A binder for this site on a Streptomyces DUF4352 domain-containing protein faces a surface built mostly of loops, where aromatic rings and prolines lie among acidic side chains and exposed backbone. It has to cover the greasy parts while finding partners for the polar groups it takes away from water.

The target sequence is: MRHTPAAATAVLLLAGLAACGTRADGGSTSASASPEPSISSSTPNTEPTETAPTVWAMGESWAFESTGQDNYQGDVAVLDYKQGIKSVVSASEESGTEGYEWAYIELKTCSITGTFIADWTPWSLAYTDGSRVDPSSTTYRDFPKPEYPGETTLTSGKCVRGKLVFAVPSDSRPDTVVYAPFGLDIPQEWTVPTTG

The starting binder, a nanobody, is: QVQLQESGGGLVQAGDSLRLSCAASGRSFRRYAVGWFRQAPGKEREFVAASAMKYYYADSVKGRFTISRNNAKNTVYLQMNSLKPEDTAVYYCVAGRSSGGKSPEDASSYQYWGQGTQVTVSS

Co-folded model of the target and the binder:
């Protein structure tokens, strides 16, 4: 029995290399290998534009790590958005602004490694007109449970999950939920569904 | 608006302890990062401590000062142990909205400032 391997024909397209005549130098530099010396073209080396997503769907997790001398890693997810929730105190009465109602986001935050604080401060709602709404400064006993904690220390492998309440205009929905903590560089956003 | 009122300052001797308190009125601390800055005579304001993603401390106070907060009482504290004459300053309670990309050590991160309380540490 003889096995005959299929010969793959490789087409070599090595023609068309214009030598720049710098062979005698033999130096390679990190500045540029080929087009640096006589570059008149606008940029043969386009910097990569690929970036990690900064806008997420509900339920998706974003993983982060500390910068500088700190040593923690975690993840966060916005799990849900609900608008028109009830309380014995209306959002209009509490805010002094007519046409407001209560809304919540449901959040989950975990430490992967190390220790950090989960709280309300980095969270807001963003609208298409550029306005932002911060979490309600007042809480009432009949707000949906469990409450996302106002401050809790997460140690490695621990999570918190809960609801964070906002007073919002009853005739609009926010575009995104924004997470923008001090000490992390890039704010992250979760798209609020148009229905729900 | 948040209104901040410090208390607990005074004159002490080197090695003593003090506990500063800051009460907020008008709005809860729960949606704000909180901290402490100080200004010694003839010097620029400097960062002391903050509660944000973690507890942050200036190098000069690490191990001696502890920030804490009680959200139910709408109060933030600075426990100051092993005080030194170099700790003499007016101490300011601060609160601010997180906007991302800013350090908790930067004064520009905080929109609300108390009136200050004097701490004097004699040799």
């Amino acid at each position: 029995m003889r096995h005959t391997p299929a010969a793959a024909t490789a087409v070599l397209l090595l023609a068309g290399l214009a030598a720049c005549g710098t062979r005698a130098d033999g130096g390679s530099t990190s500045a540029s290998a080929s087009p640096e010396p006589s570059i008149s073209s606008s940029t043969p080396n386009t910097e990569p534009t690929e970036t990690a997503p900064t806008v997420w769907a509900m339920g998706e997790s974003w993983a982060f790590e500390s910068t500088g001398q700190d040593n923690y890693q975690g993840d966060v997810a916005v799990l849900d958005y609900k608008q028109g929730i009830k309380s014995v105190v209306s959002a209009s009465e509490e805010s002094g602004t007519e046409g407001y109602e209560w809304a919540y986001i449901e959040l989950k935050t975990c430490s992967i490694t190390g220790t950090f604080i989960a709280d309300w401060t980095p969270w807001s709602l963003a609208y298409t007109d550029g306005s932002r709404v911060d979490p309600s400064s007042t809480t009432y006993r009949d707000f949906p449970k469990p409450e996302y904690p106002g401050e809790t220390t997460l140690t490695s492998g621990k999570c918190v999950r809960g609801k964070l309440v906002f007073a919002v205009p009853s005739d609009s929905r926010p575009d995104t939920v924004v997470y923008a903590p001090f000490g992390l560089d890039i704010p992250q956003e979760w798209t609020v569904p148009t229905t729900g | 608006q948040v209104q901040l009122q410090e208390s607990g300052g005074g004159l002490v001797q080197a090695g003593d302890s003090l506990r500063l308190s800051c009460a907020a009125s008008g709005r809860s601390f729960r949606r704000y990062a909180v901290g402490w800055f100080r200004q010694a005579p003839g010097k620029e304001r400097e960062f002391v401590a903050a509660s944000a993603m973690k507890y942050y401390y200036a190098d000069s106070v690490k191990g001696r000062f502890t920030i804490s907060r009680n959200n139910a009482k709408n109060t933030v504290y600075l426990q100051m142990n092993s005080l030194k004459p170099e700790d003499t300053a007016v101490y300011y309670c601060v609160a601010g909205r997180s906007s991302g990309g800013k350090s908790p050590e930067d004064a520009s991160s905080y929109q609300y400032w108390g009136q200050g309380t004097q701490v004097t540490v004699s040799s």

Residues are numbered sequentially along each chain, not by an antibody convention, and CDR1 to CDR3 are the nanobody's binding loops. All structures and outcomes here are computed, not measured. Each trial mutates the current lead, initially the starting nanobody, and is compared with it.

Trial 1 makes Y32E in CDR1, where the tyrosine only grazes target T121. With this mutation, binding is likely to be far poorer. No reliable pose emerges. So slight a contact does not explain the loss, though the ring may support the binder's own loops, and a new negative charge may suit this acidic site badly.

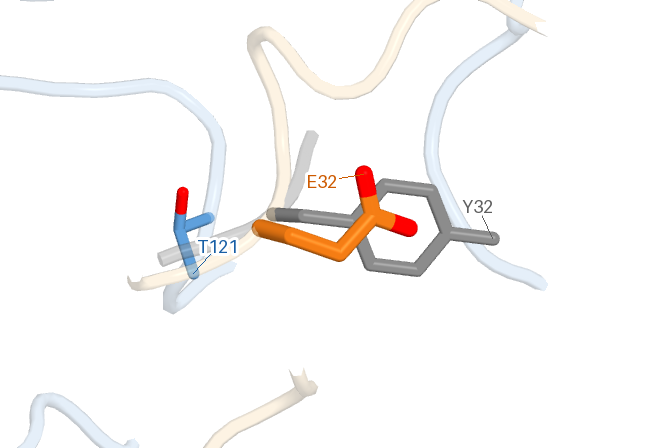
Y32E beside target T121, with the old side chain gray, the new one orange and the target's residues blue. Here and below, any dashes link polar atoms that lie close in one sampled model; the text follows the consensus of the predictions, so the two can differ.

Trial 2 makes K54S in CDR2, where the lysine lies against target D70 and forms a salt bridge with it. Against the current lead, predicted binding is much weaker. The complex cannot be placed with confidence, plausibly because serine has neither the reach nor the charge to pair with the aspartate.

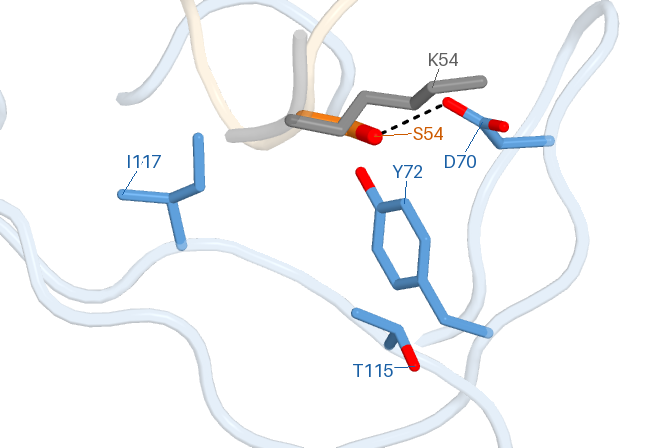
K54S with target D70, Y72, T115 and I117.

Trial 3 makes S99I in CDR3, at a serine that lightly brushes target A180 and F182. The resulting complex is likely looser. Its geometry is uncertain, but a branched hydrocarbon may fit this stretch of loop less well than a small polar group.

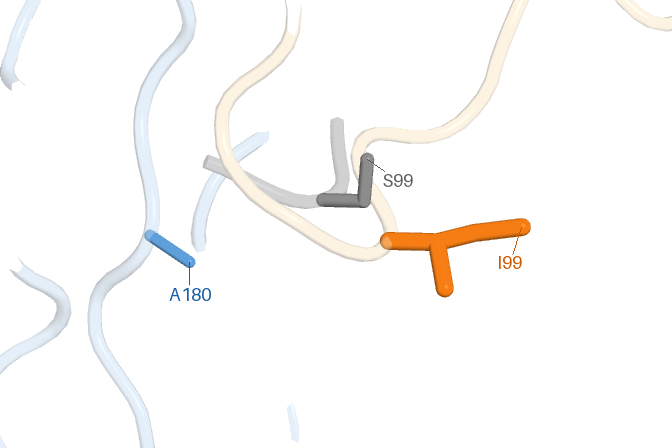
S99I laid onto the earlier design's pose, beside target A180.

Trial 4 makes G100D in CDR3, where the glycine shares a backbone hydrogen bond with target A180. If aspartate goes here, binding is likely to be poorer. There is no dependable pose to inspect. The close approach of the two backbones may leave little room for a side chain, especially an acidic one near target D185.

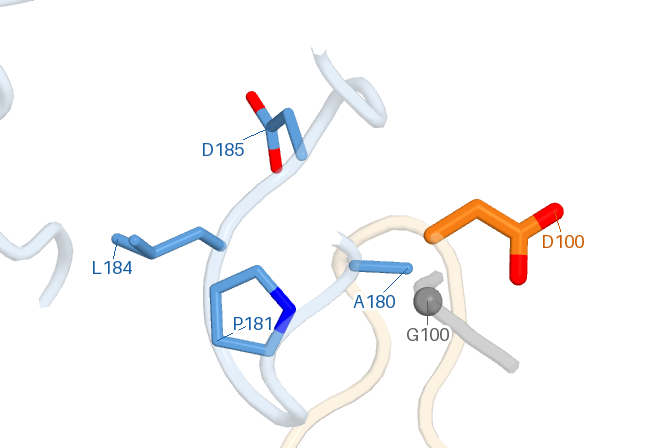
G100D with target A180, P181, L184 and D185.

Trial 5 makes K102G in CDR3, where the lysine's backbone bonds to that of target G183. Compared with the current lead, predicted binding is stronger. That bond survives, and new ones form from binder R97 to the backbone of target T121 and W123, and from binder S98 to that of target P181. Glycine's flexibility probably helps the loop settle. K102G is carried forward.

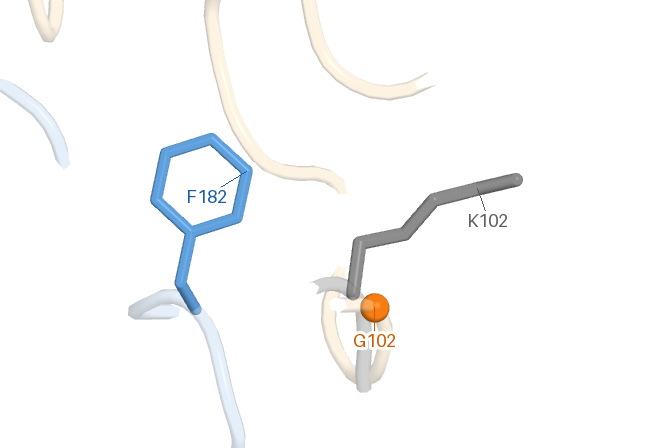
K102G beside target F182.

Trial 6 makes S99N, with the serine now in glancing contact with target A180 and P187. This complex is likely about as tight as the current lead's. Asparagine keeps the same faint contacts. Binder R31 gains a salt bridge to target D134, while binder A52 leaves target F182 and binder R97 loses its new bonds, so the changes may cancel. Serine stays.

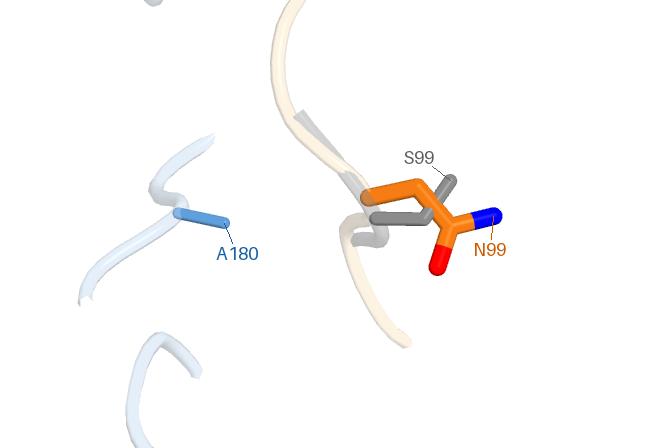
S99N beside target A180.

Trial 7 makes M53I in CDR2. The methionine nestles among target M1, F64, Y72, F116 and P181, and its backbone bonds to that of target I117. With isoleucine here, binding is likely to be better. The backbone bond and aromatic contacts remain, although those with target M1 and P181 go, as does binder S98's bond to target P181. A compact, less flexible hydrophobe may fill this aromatic pocket at a lower entropic cost. M53I joins K102G in the current lead.

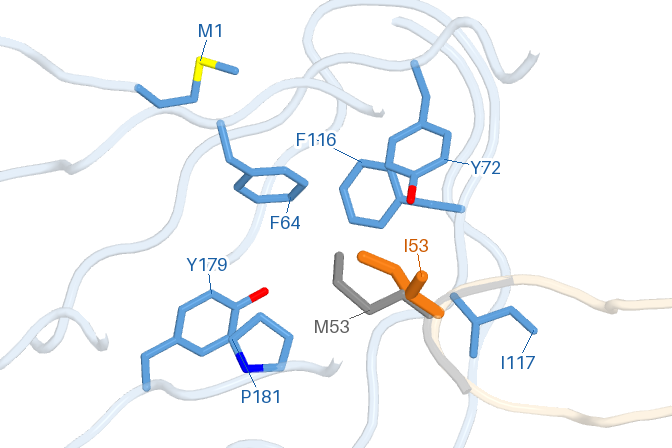
M53I among target M1, F64, Y72, F116, I117 and P181.

Trial 8 makes S99N in this new background, where the serine still skims target A180 and P187. Relative to the current lead, predicted binding is much weaker. Asparagine now rests on target P122 and hydrogen-bonds to target D134 and the W123 backbone, and binder K54 meets target Y72. However, binder R27 and R31 leave target S137, and binder R97 loses its bond to target T121. The local gains may come at their neighbours' expense. Notice that the same mutation can fare differently once another position changes.

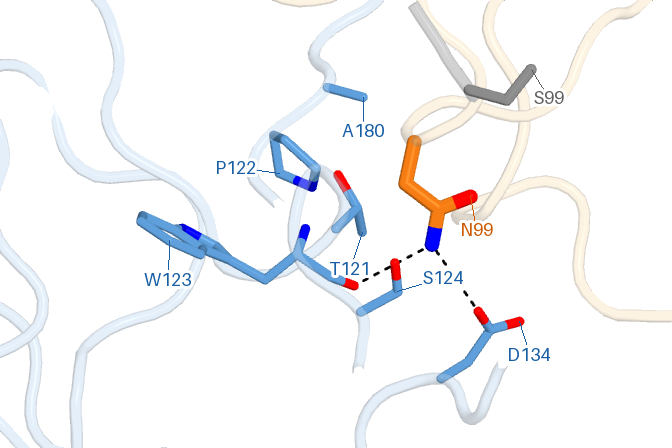
S99N with target T121, P122, W123, D134 and A180.

Trial 9 makes S51N in CDR2, at a serine on the fringe of target I117 and E151. The mutant complex is likely far looser. Asparagine makes the same marginal contacts, while binder R31 meets target D134 and binder G101 loses its backbone bond to target L184. The local contacts do not explain the drop; the larger side chain may disturb CDR3 indirectly.

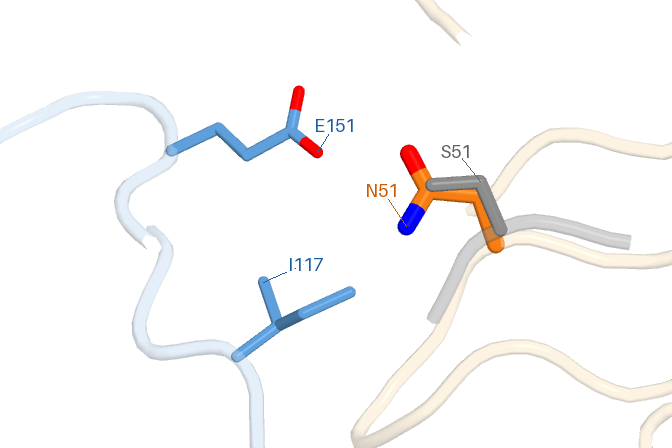
S51N with target I117 and E151.

Trial 10 makes I53Y, replacing the isoleucine that sits against target F64, Y72 and F116 and bonds to the target's I117 backbone. If tyrosine takes its place, binding is likely to be far poorer. No trustworthy pose results. A pocket that accepts methionine and isoleucine may be unable to house a large, rigid ring with a polar tip.

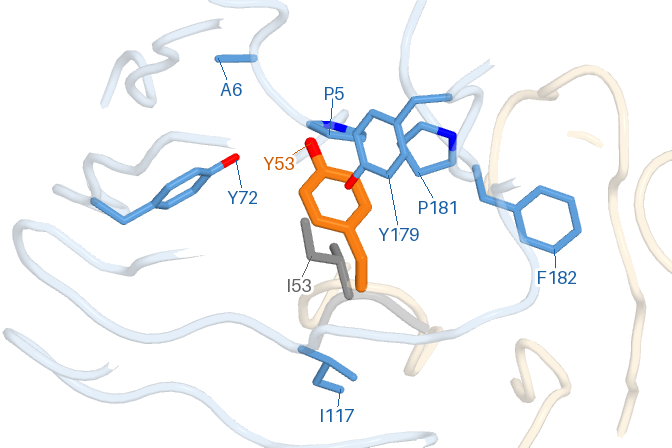
I53Y with target Y72, I117, Y179, P181 and F182.

Trial 11 makes G102V, at the glycine whose backbone pairs with target G183. Against the current lead, expected binding is much weaker. The binder's placement is unresolved. Since lysine could make the same bond, size alone is an unlikely cause; valine's branching may restrict the backbone shape needed here.

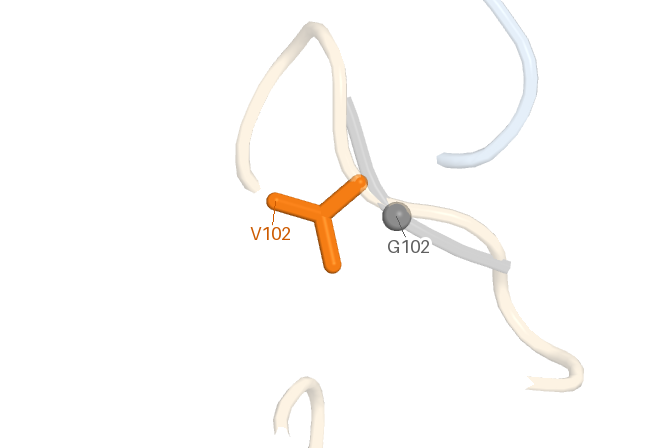
G102V, with no target residue close enough to be drawn.

Trial 12 makes G101E in CDR3, where the glycine bonds backbone to backbone with target G183 and L184. The complex bearing this mutation is likely much looser. Glutamate finds no lasting contact, and binder Y55 loses its hydrogen bond to target E151. Added bulk, perhaps with repulsion from target D185, probably pushes the backbones apart.

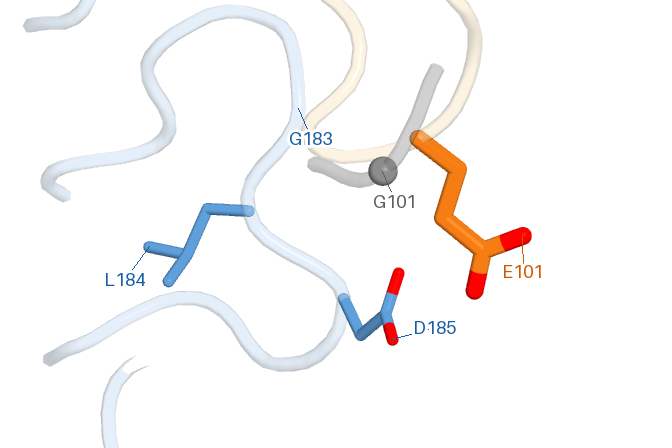
G101E with target G183, L184 and D185.

Trial 13 makes G96V at the base of CDR3, where the glycine has no consistent contact with the target. With valine here, binding is likely to be far better. Valine presses against target F182 and the pose shifts. Binder R30 trades its salt bridge with target E147 for one with D119 and meets target T121, binder I53 reaches target P181, and binder R27 and R31 leave target S137. Filling a gap beside the phenylalanine ring plausibly reseats the whole binder. G96V is kept in the current lead.

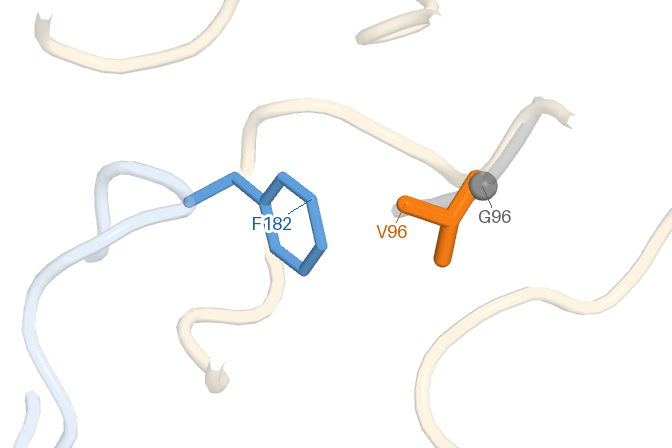
G96V beside target F182, with the old binder laid onto the new pose.

Trial 14 makes S99T, with the serine now resting on target P122. Compared with the current lead, predicted binding is much weaker. Threonine loses that contact and only brushes target A180. Even an extra methyl seems hard to accommodate, consistent with no larger residue tried here improving on serine.

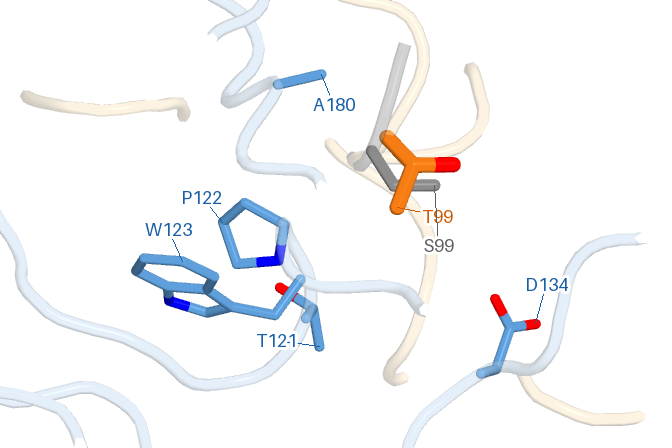
S99T with target T121, P122, W123, D134 and A180.

Trial 15 makes S103N in CDR3, where the serine hydrogen-bonds to target D185. The complex is likely little different in strength. Asparagine loses the bond and just grazes target F182 and D185, which suggests that this bond adds little over bonding to water. The current lead is unchanged.

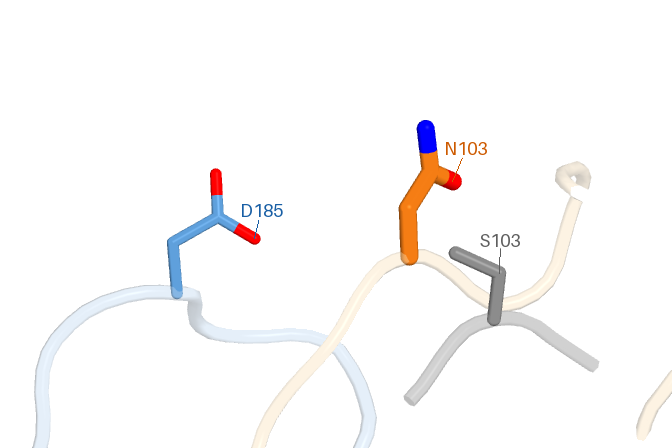
S103N beside target D185.

Trial 16 makes G102A, where the glycine now bonds to the backbone of target G183 and L184. If this methyl is added, binding is likely to be far poorer. Alanine touches target F182, but the backbone bonds vanish and the pose shifts. Binder R30 loses its salt bridge to target D119, while binder R31 gains one to target D134. As with lysine and valine, a side chain here probably hinders a conformation that glycine adopts easily.

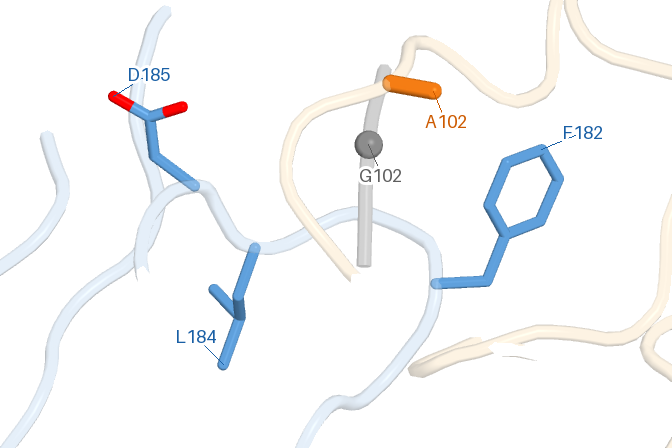
G102A with target F182, L184 and D185.

The best design overall combines M53I, G96V and K102G. It has a confidently modelled interface and is predicted to bind far better than the starting nanobody.

Its sequence is: QVQLQESGGGLVQAGDSLRLSCAASGRSFRRYAVGWFRQAPGKEREFVAASAIKYYYADSVKGRFTISRNNAKNTVYLQMNSLKPEDTAVYYCVAVRSSGGGSPEDASSYQYWGQGTQVTVSS

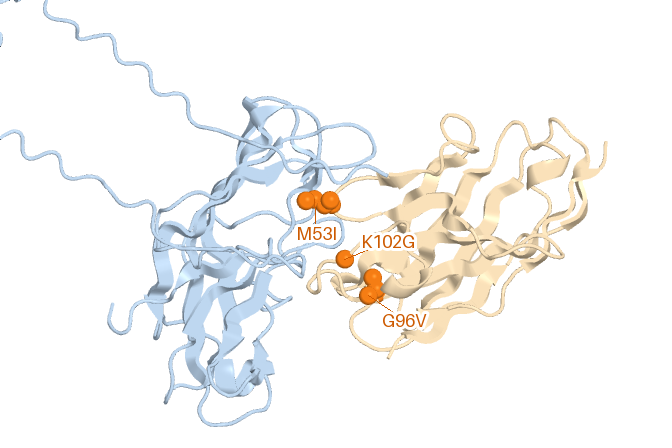
The whole final complex, with the target pale blue, the binder pale orange and the side chains that differ from the start as orange spheres.

The predictions favor a binder that covers this target's aromatic side chains with closely fitting hydrophobes. Isoleucine at binder position 53 suits the pocket of target F64, Y72 and F116, and valine at 96 joins binder A33, A52, P104 and Y110 around target F182. They also favor glycines at binder positions 100 to 102, which pair with the target's backbone at A180, G183 and L184. Around this core, binder R30 and R97 supply positive partners for target D119 and D134. Binder Y32, K54 and the small serines at 51 and 99 are best retained, while position 103 accepts serine or asparagine. The changes predicted to be worth avoiding are tyrosine at 53, added bulk at 51 or 99, acidic residues at 32, 100 or 101, and side chains within the glycine run.